# Reshaping a nanobody interface with a DUF4219 protein

The target, a DUF4219 domain-containing protein from Amygdaloideae (possibly a single domain of it): MTDTVVPSLIVHKLLNQNNYEVWSSRVKTYLLAKDLWDIVEATTEPPKREDGEVEYKAWRKSNAEALHFIRISCGEDTFSFIRGTSTAKVAWDILAEKLKPAEASQATGTGMCTFALSI

The starting binder, a nanobody of 122 residues: QVQLQESGGGLVQPGGSLRLSCSASGSLNSNYLLGWYRQALGKQRELVANISGDGNAAYIDSVKGRFTISRDNAKNMVYLQMNSLKPEDTAVYFCNAVNTRPEGGLSPKFYWGQGTQVTVSS

The predicted pose of the binder on its target:
């Protein structure tokens, strides 16, 4: 039978501006268990159809599953950040950049910030 | 590739209004998620608002009902209308863009402006 995914059973609360760390941990654990996390952390380009139909379709299915779960695990406002995405990796990276609490970032400049204090 | 430049900041009294503008080099098509962040002195940069390519906007709770984000893709502009300003809104405001469909389907690249100061005080 088809697998029906109910996000509240896995994340307990849809992604909002305050719960990224807990939410991301639970989503990652679920995707690992479904053998879908590699799609999200991919470091190589997706297979192209012309390079192999079977590999492309397998990737497309796994990507759709991962992206679908990420999307339905988002609240209304946070879903708007990823409405235009077509890969689970891009959706995940956008959510991380938009919602992950910034590392401590000081004028002393020792952190691994994604932004520098430039003002 | 994309360069962003904010304008429209300034000094305003509590209850006042300002409209921030952000111009982009190059074309901002519907694949771009556009947004505004702010950073108060001594604090971390925080999200304020985003607008998707199809015009869907989202806001943090503290600005809902007071701020409105909009975009004009033909002019490569994104705007933030800020009404009912409070001293707590004092910050440097940054424009942000990300292509939600990057070539190769890999890591999106985030683009940032240099910021514009908004000061709300009597």
């Amino acid at each position: 039978m088809t697998d029906t995914v109910v996000p509240s059973l896995i994340v307990h609360k849809l992604l909002n501006q305050n719960n990224y760390e807990v939410w991301s941990s639970r989503v990652k654990t679920y995707l690992l268990a479904k053998d879908l996390w590699d799609i999200v952390e991919a470091t190589t380009e997706p297979p192209k159809r012309e390079d192999g139909e079977v590999e492309y379709k397998a990737w497309r299915k796994s990507n759709a599953e991962a992206l679908h779960f990420i999307r339905i695990s988002c609240g209304e406002d946070t879903f708007s950040f990823i409405r235009g995405t077509s890969t689970a990796k891009v959706a995940w990276d956008i959510l991380a950049e938009k919602l992950k609490p910034a590392e401590a970032s000081q004028a002393t400049g020792t952190g691994m910030c994604t932004f520098a204090l430039s003002i | 590739q994309v360069q962003l430049q904010e304008s429209g900041g300034g000094l305003v009294q509590p209850g006042g209004s300002l409209r921030l503008s952000c111009s982009a080099s190059g074309s901002l098509n519907s694949n771009y998620l556009l947004g505004w962040y702010r950073q108060a002195l001594g604090k971390q940069r925080e999200l304020v608002a985003n607008i998707s390519g199809d015009g869907n906007a989202a806001y943090i709770d503290s600005v809902k009902g007071r701020f409105t984000i909009s975009r004009d893709n033909a002019k490569n502009m994104v705007y933030l209308q800020m009404n009912s300003l409070k001293p707590e809104d004092t910050a440097v405001y940054f424009c942000n863009a990300v292509n939600t469909r990057p070539e190769g389907g890999l890591s999106p690249k985030f683009y940032w402006g240099q910021g514009t100061q908004v000061t709300v005080s009597s």

The site lay across target helices bearing D77, F81, V90, I94, E97 and K98, and the intervening loop containing R83 and G84. The binder's CDR2 approached D77 and R83, its CDR1 touched F81 and K98, and its CDR3 stretched over V90 and I94 toward the loop around E45. Residues are numbered sequentially along each chain, not by an antibody scheme.

All structures and binding effects here came from computation rather than experiment. Each mutant was built on, and compared with, the best design so far, called the incumbent.

## CDR2 and the helical face

With N56->Y in place, the target was predicted to be engaged far worse than by the incumbent. The binder's CDR2 asparagine had rested against target R83. The tyrosine mutant yielded no reliable model of the complex, so its contacts could not explain the drop.

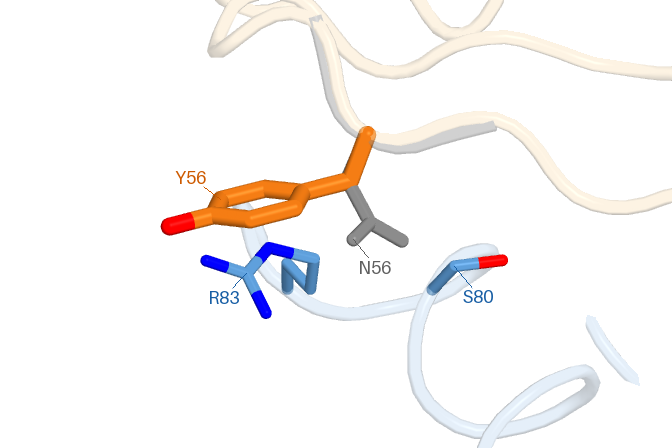
N56->Y overlaid on the earlier design's pose near target S80 and R83, with the old side chain gray, the new one orange and target residues blue. In every panel, a dashed line is a polar contact in that particular model; the discussion ignores those that don't recur across predictions.

Introducing F110->L lowered the predicted affinity. In CDR3, F110 had lain against target I94 and E97, and the mutant could not be placed with confidence. Leucine is greasy too, but may have lacked the ring's broad surface.

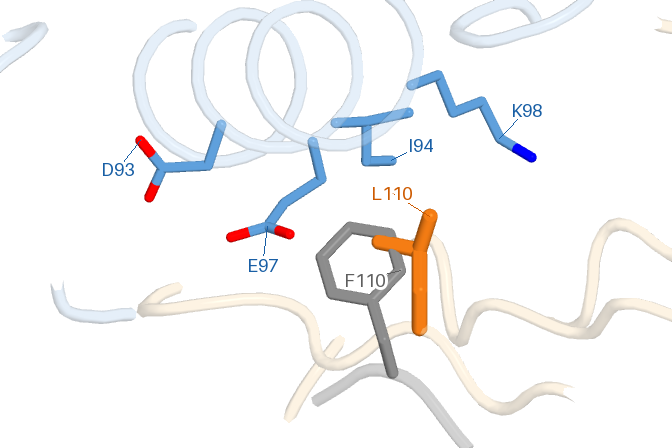
F110->L beside target I94, E97 and K98.

The pair L33->M/P108->N hurt predicted binding badly. Binder L33 had touched target F81 and K98, while binder P108 covered target V90, D93 and I94. No dependable pose emerged. A more flexible side chain at 33 or the loss of a rigid, nonpolar ring at 108 could have been responsible.

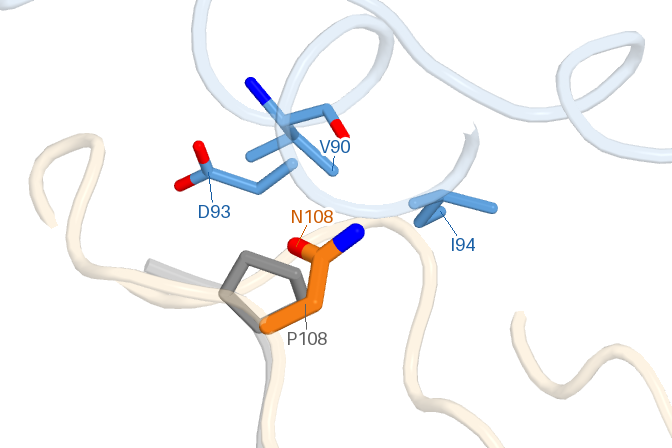
P108->N overlaid on the earlier design's pose near target V90, D93 and I94.

According to the prediction, A58->T made the binder better at holding the target. Both the old and new CDR2 residues leaned on target D77, although binder T100 lost its packing against target G84. The larger, partly polar threonine plausibly fitted this acidic edge more snugly, though no new hydrogen bond appeared. This mutant became the incumbent.

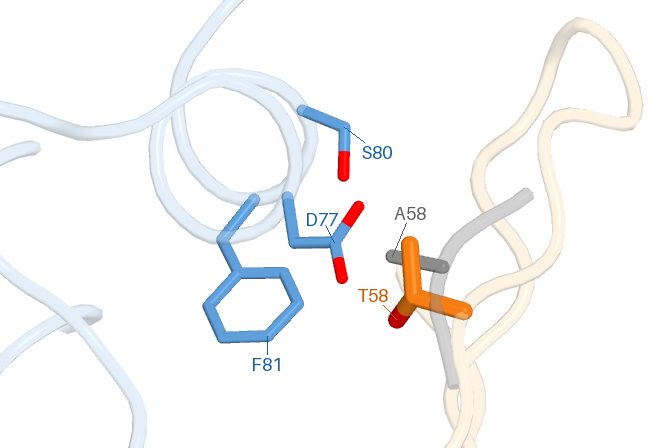
A58->T beside target D77, S80 and F81.

## CDR3 and the base of CDR1

With L34->V/R101->Q, binding was expected to be comparable, and the incumbent stayed. Binder position 34 made no consistent contact with either side chain. In CDR3, Q101 kept the arginine's hydrogen bond to the target G84 backbone and added one to target S86, while binder G105 lost its bond to target T87. The gain and loss may have cancelled.

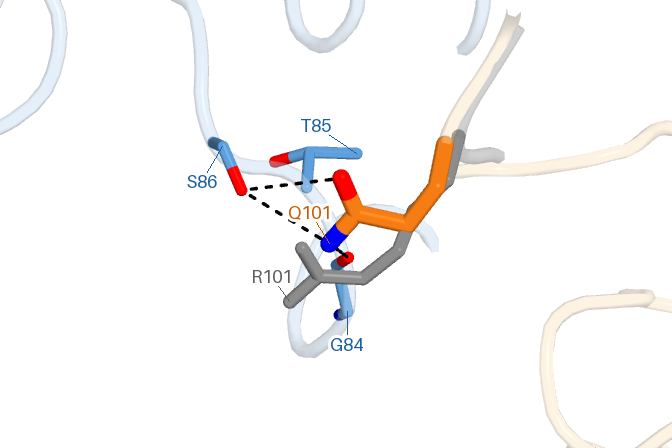
R101->Q beside target G84, T85 and S86.

For L106->G, the predicted call was greatly reduced binding. This CDR3 leucine had nestled against target T44 and E45, and glycine offered no lasting contact. The pose shifted: binder F110 picked up target D93, but the salt bridge from binder D54 to target R83 vanished, along with contacts from binder P102 and G105. The leucine seemed to anchor the loop, which glycine may also have loosened.

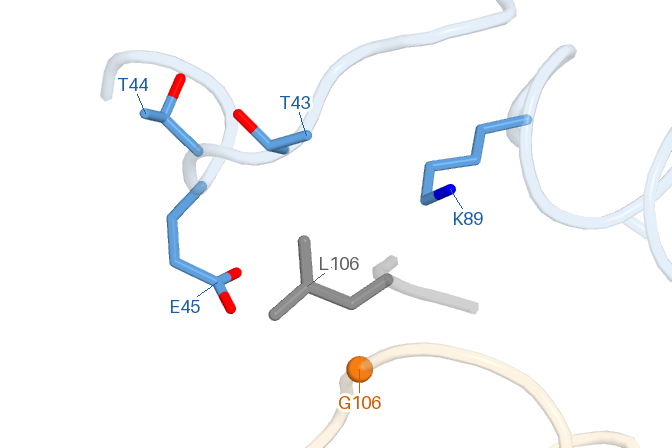
L106->G beside target T43, T44, E45 and K89.

With F110->L in place, now on the T58 background, the target was predicted to be engaged worse than by the incumbent. This time there was a pose to read. Leucine touched target E97 and K98 but no longer I94, and binder S107 lost a hydrogen bond to target K89. The ring's reach to the hydrophobic I94 was probably what leucine could not reproduce.

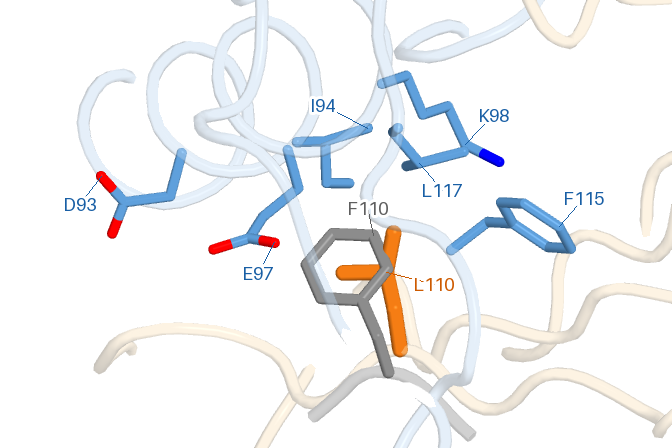
F110->L beside target D93, I94, E97 and K98.

Introducing R101->S/P108->I sharply lowered the predicted affinity. Binder S101 retained the bond to the target G84 backbone. Binder I108 still met target V90 and D93 but missed I94, and its neighbor S107 lost hydrogen bonds to target K89 and D93. That pattern suggested proline had been shaping the loop, though neither replacement was tested alone.

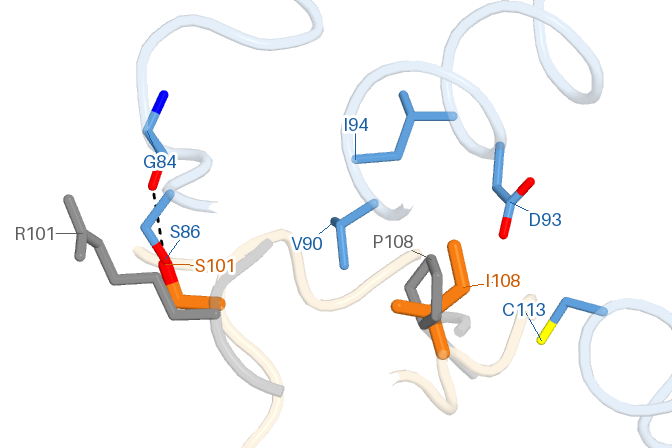
R101->S/P108->I near target G84, S86, V90, D93 and I94.

L34->V by itself left predicted binding essentially unchanged and was not kept. Neither side chain at this CDR1 position held on to the target, so shortening it apparently cost the interface little.

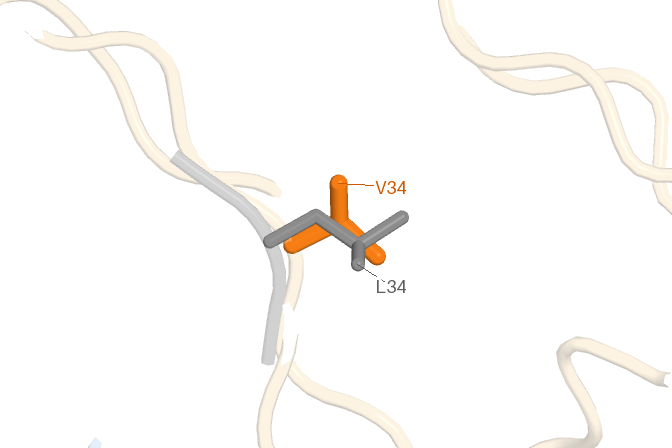
L34->V, with no target residue close enough to be drawn.

## Around target F81 and its flanks

According to the prediction, L33->F made the binder far worse at holding the target. The leucine had fitted against target F81 and K98, and the mutant gave no trustworthy pose. An aromatic partner for F81 might sound attractive, but the space may have been too tight for a ring.

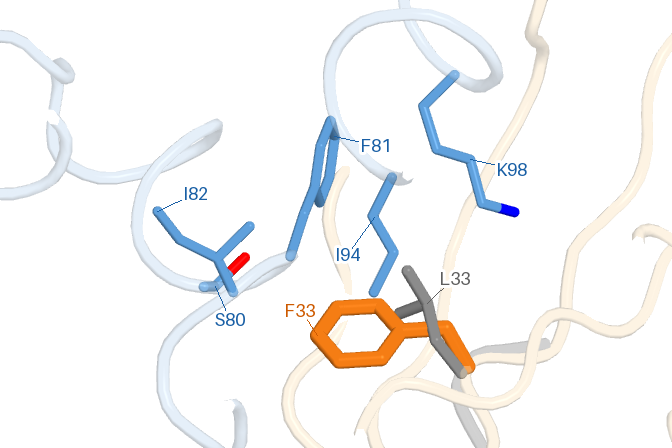
L33->F overlaid on the earlier design's pose near target F81, I94 and K98.

With N56->Y/E103->T, binding was expected to be better, and this mutant became the incumbent. Binder N56 had only grazed target S80 and R83. Tyrosine packed against target E76 and S80 and formed hydrogen bonds to E76 and D77, as suits a long side chain tipped with a hydroxyl. Binder L106 gained target P46, while binder G105 and S107 lost hydrogen bonds.

Binder position 103 had no stable contact before or after, though removing its negative charge might have helped near an acidic surface. Since N56->Y alone had fared so poorly in the starting design, the tyrosine may have depended on T58, T103 or both. The gain belonged to the pair.

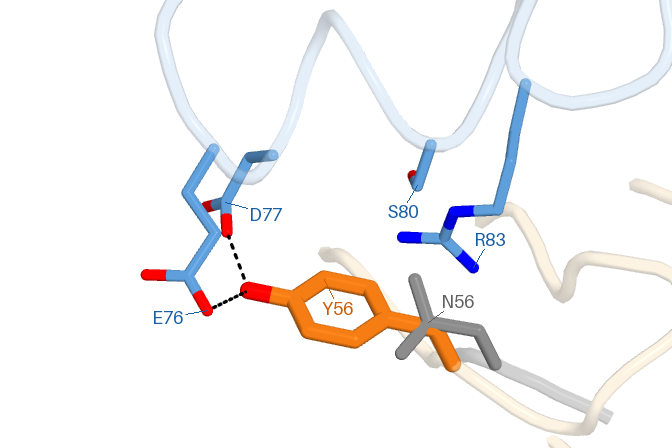
N56->Y beside target E76, D77, S80 and R83.

For R101->Q alone, the predicted call was no real change, so the arginine stayed. Glutamine again bonded to the target G84 backbone and to S86. Packing on G84 passed to binder T100, and binder L106 lost target P46. The positive charge at 101 therefore seemed dispensable.

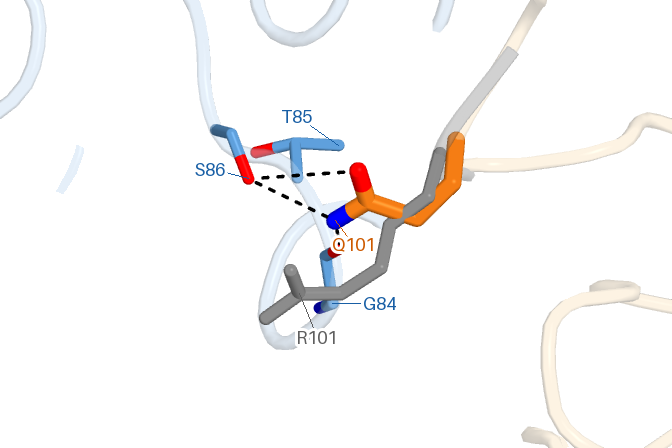
R101->Q beside target G84, T85 and S86.

With S107->E in place, the target was predicted to be engaged far worse than by the incumbent. The CDR3 serine had just brushed target K89 and D93, and the mutant's placement was uncertain. Glutamate might have paired with the lysine, but crowding or repulsion from the aspartate may have prevailed.

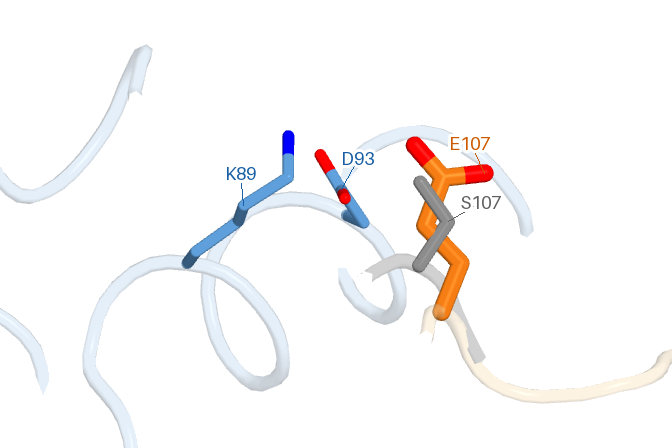
S107->E beside target K89 and D93.

Introducing L33->Q/R101->P greatly lowered the predicted affinity. Binder Q33 still touched target F81 and K98 and added a hydrogen bond to the F81 backbone, but binder P101 lost hold of target G84. The binder shifted, gaining contacts through Y37, Q44 and F110 while losing the hydrogen bonds from Y56 and the packing of P102 on target V90. Either a polar residue in a greasy spot or a proline constraining CDR3 could have started this.

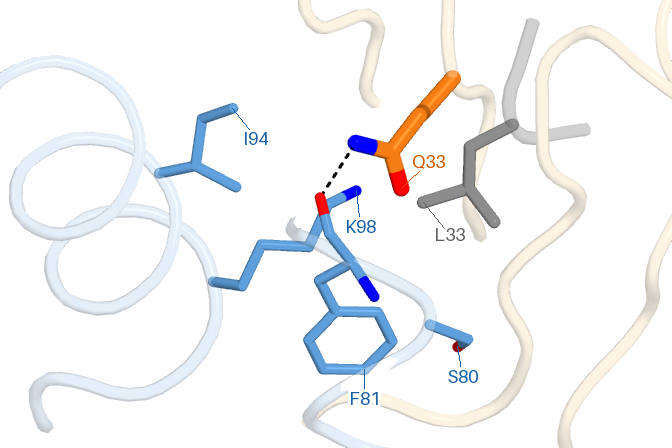
L33->Q beside target S80, F81, I94 and K98.

The pair L33->D/Y59->L hurt predicted binding severely, leaving no credible pose. Binder L33 had sat on target F81 and K98, and the backbone of binder Y59 in CDR2 had bonded to target Q17. Burying a charge against F81 could have been costly even with K98 nearby, but the replacement at 59 may have contributed.

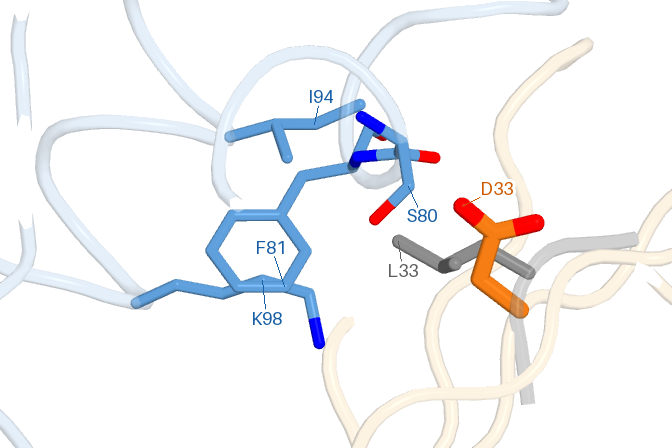
L33->D beside target S80, F81, I94 and K98.

## Polar contacts along the site

According to the prediction, N96->Q made the binder better at holding the target. At the base of CDR3, asparagine had formed a hydrogen bond to target K98, whereas glutamine reached both E97 and K98. An amide can donate to a carboxylate and accept from a lysine, and the extra length probably allowed both. Although binder L106 lost target P46 and binder P108 lost target I94, this mutant became the incumbent.

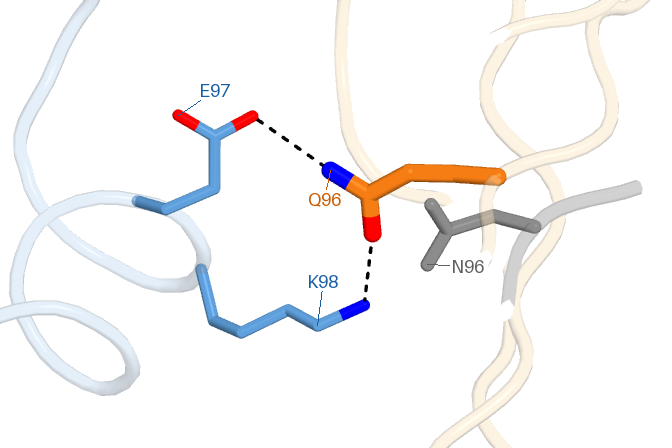
N96->Q beside target E97 and K98.

With Y56->L, binding was expected to be poorer. Leucine settled against target S80 and R83, giving up the hydrogen bonds and packing with E76 and D77. Binder P108 regained target I94, but binder N50 lost packing on target K98 and binder Y59 lost its bond to target Q17. In this background, tyrosine's reach and hydroxyl appeared to matter.

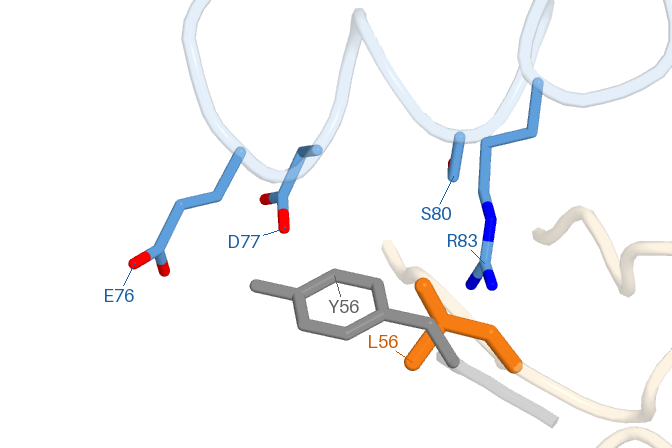
Y56->L beside target E76, D77, S80 and R83.

For N31->D/R101->Q, the predicted call was roughly unchanged binding, and the incumbent stood. Binder position 31 in CDR1 remained without a steady partner, and binder Q101 once more bonded to target G84 and S86. Binder R45 and W112 picked up target F115 with no evident benefit.

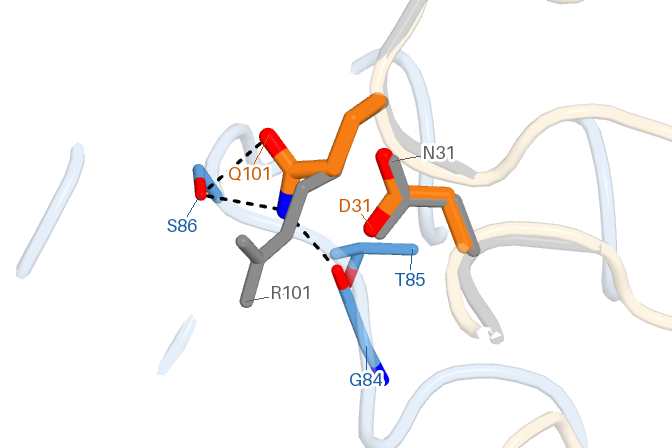
N31->D/R101->Q, shown with target G84, T85 and S86.

## The resulting interface

The best design carried N56->Y/A58->T/N96->Q/E103->T. It was predicted to bind far better than the starting nanobody, and its interface was modelled with confidence.

Its sequence: QVQLQESGGGLVQPGGSLRLSCSASGSLNSNYLLGWYRQALGKQRELVANISGDGYATYIDSVKGRFTISRDNAKNMVYLQMNSLKPEDTAVYFCQAVNTRPTGGLSPKFYWGQGTQVTVSS

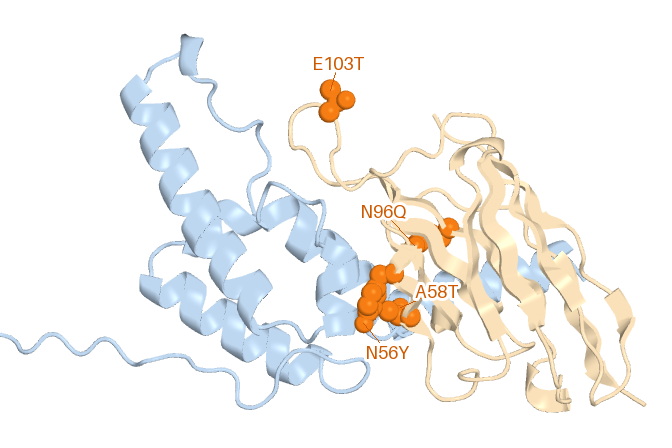
The whole final complex, with the target pale blue, the binder pale orange and side chains that differ from the start as orange spheres.

The predictions favored a binder with a closely fitted nonpolar center: leucine at 33 against target F81 and K98, phenylalanine at 110 against target I94 and E97, and leucine at 106 beside target E45. Binder V98, T100, P102 and P108 completed the cover over target V90 and I94.

Around that center, they favored neutral polar side chains facing the target's acids: threonine at 58 against D77, glutamine at 96 bridging E97 and K98, and a small serine at 107 by D93. Tyrosine at 56 suited target E76 and D77, but was favored only in the company of binder T58 and T103. Binder D54 kept its salt bridge to target R83. Position 101 accepted arginine or glutamine, either of which bonded to the target G84 backbone, and the replacements tried at 31 and 34 made little difference.

The predictions argued against a ring at 33, glycine at 106, glutamate at 107, and leucine at 56 or 110. Other replacements of L33 or P108, and proline at 101, also looked risky, although these were tested only in pairs.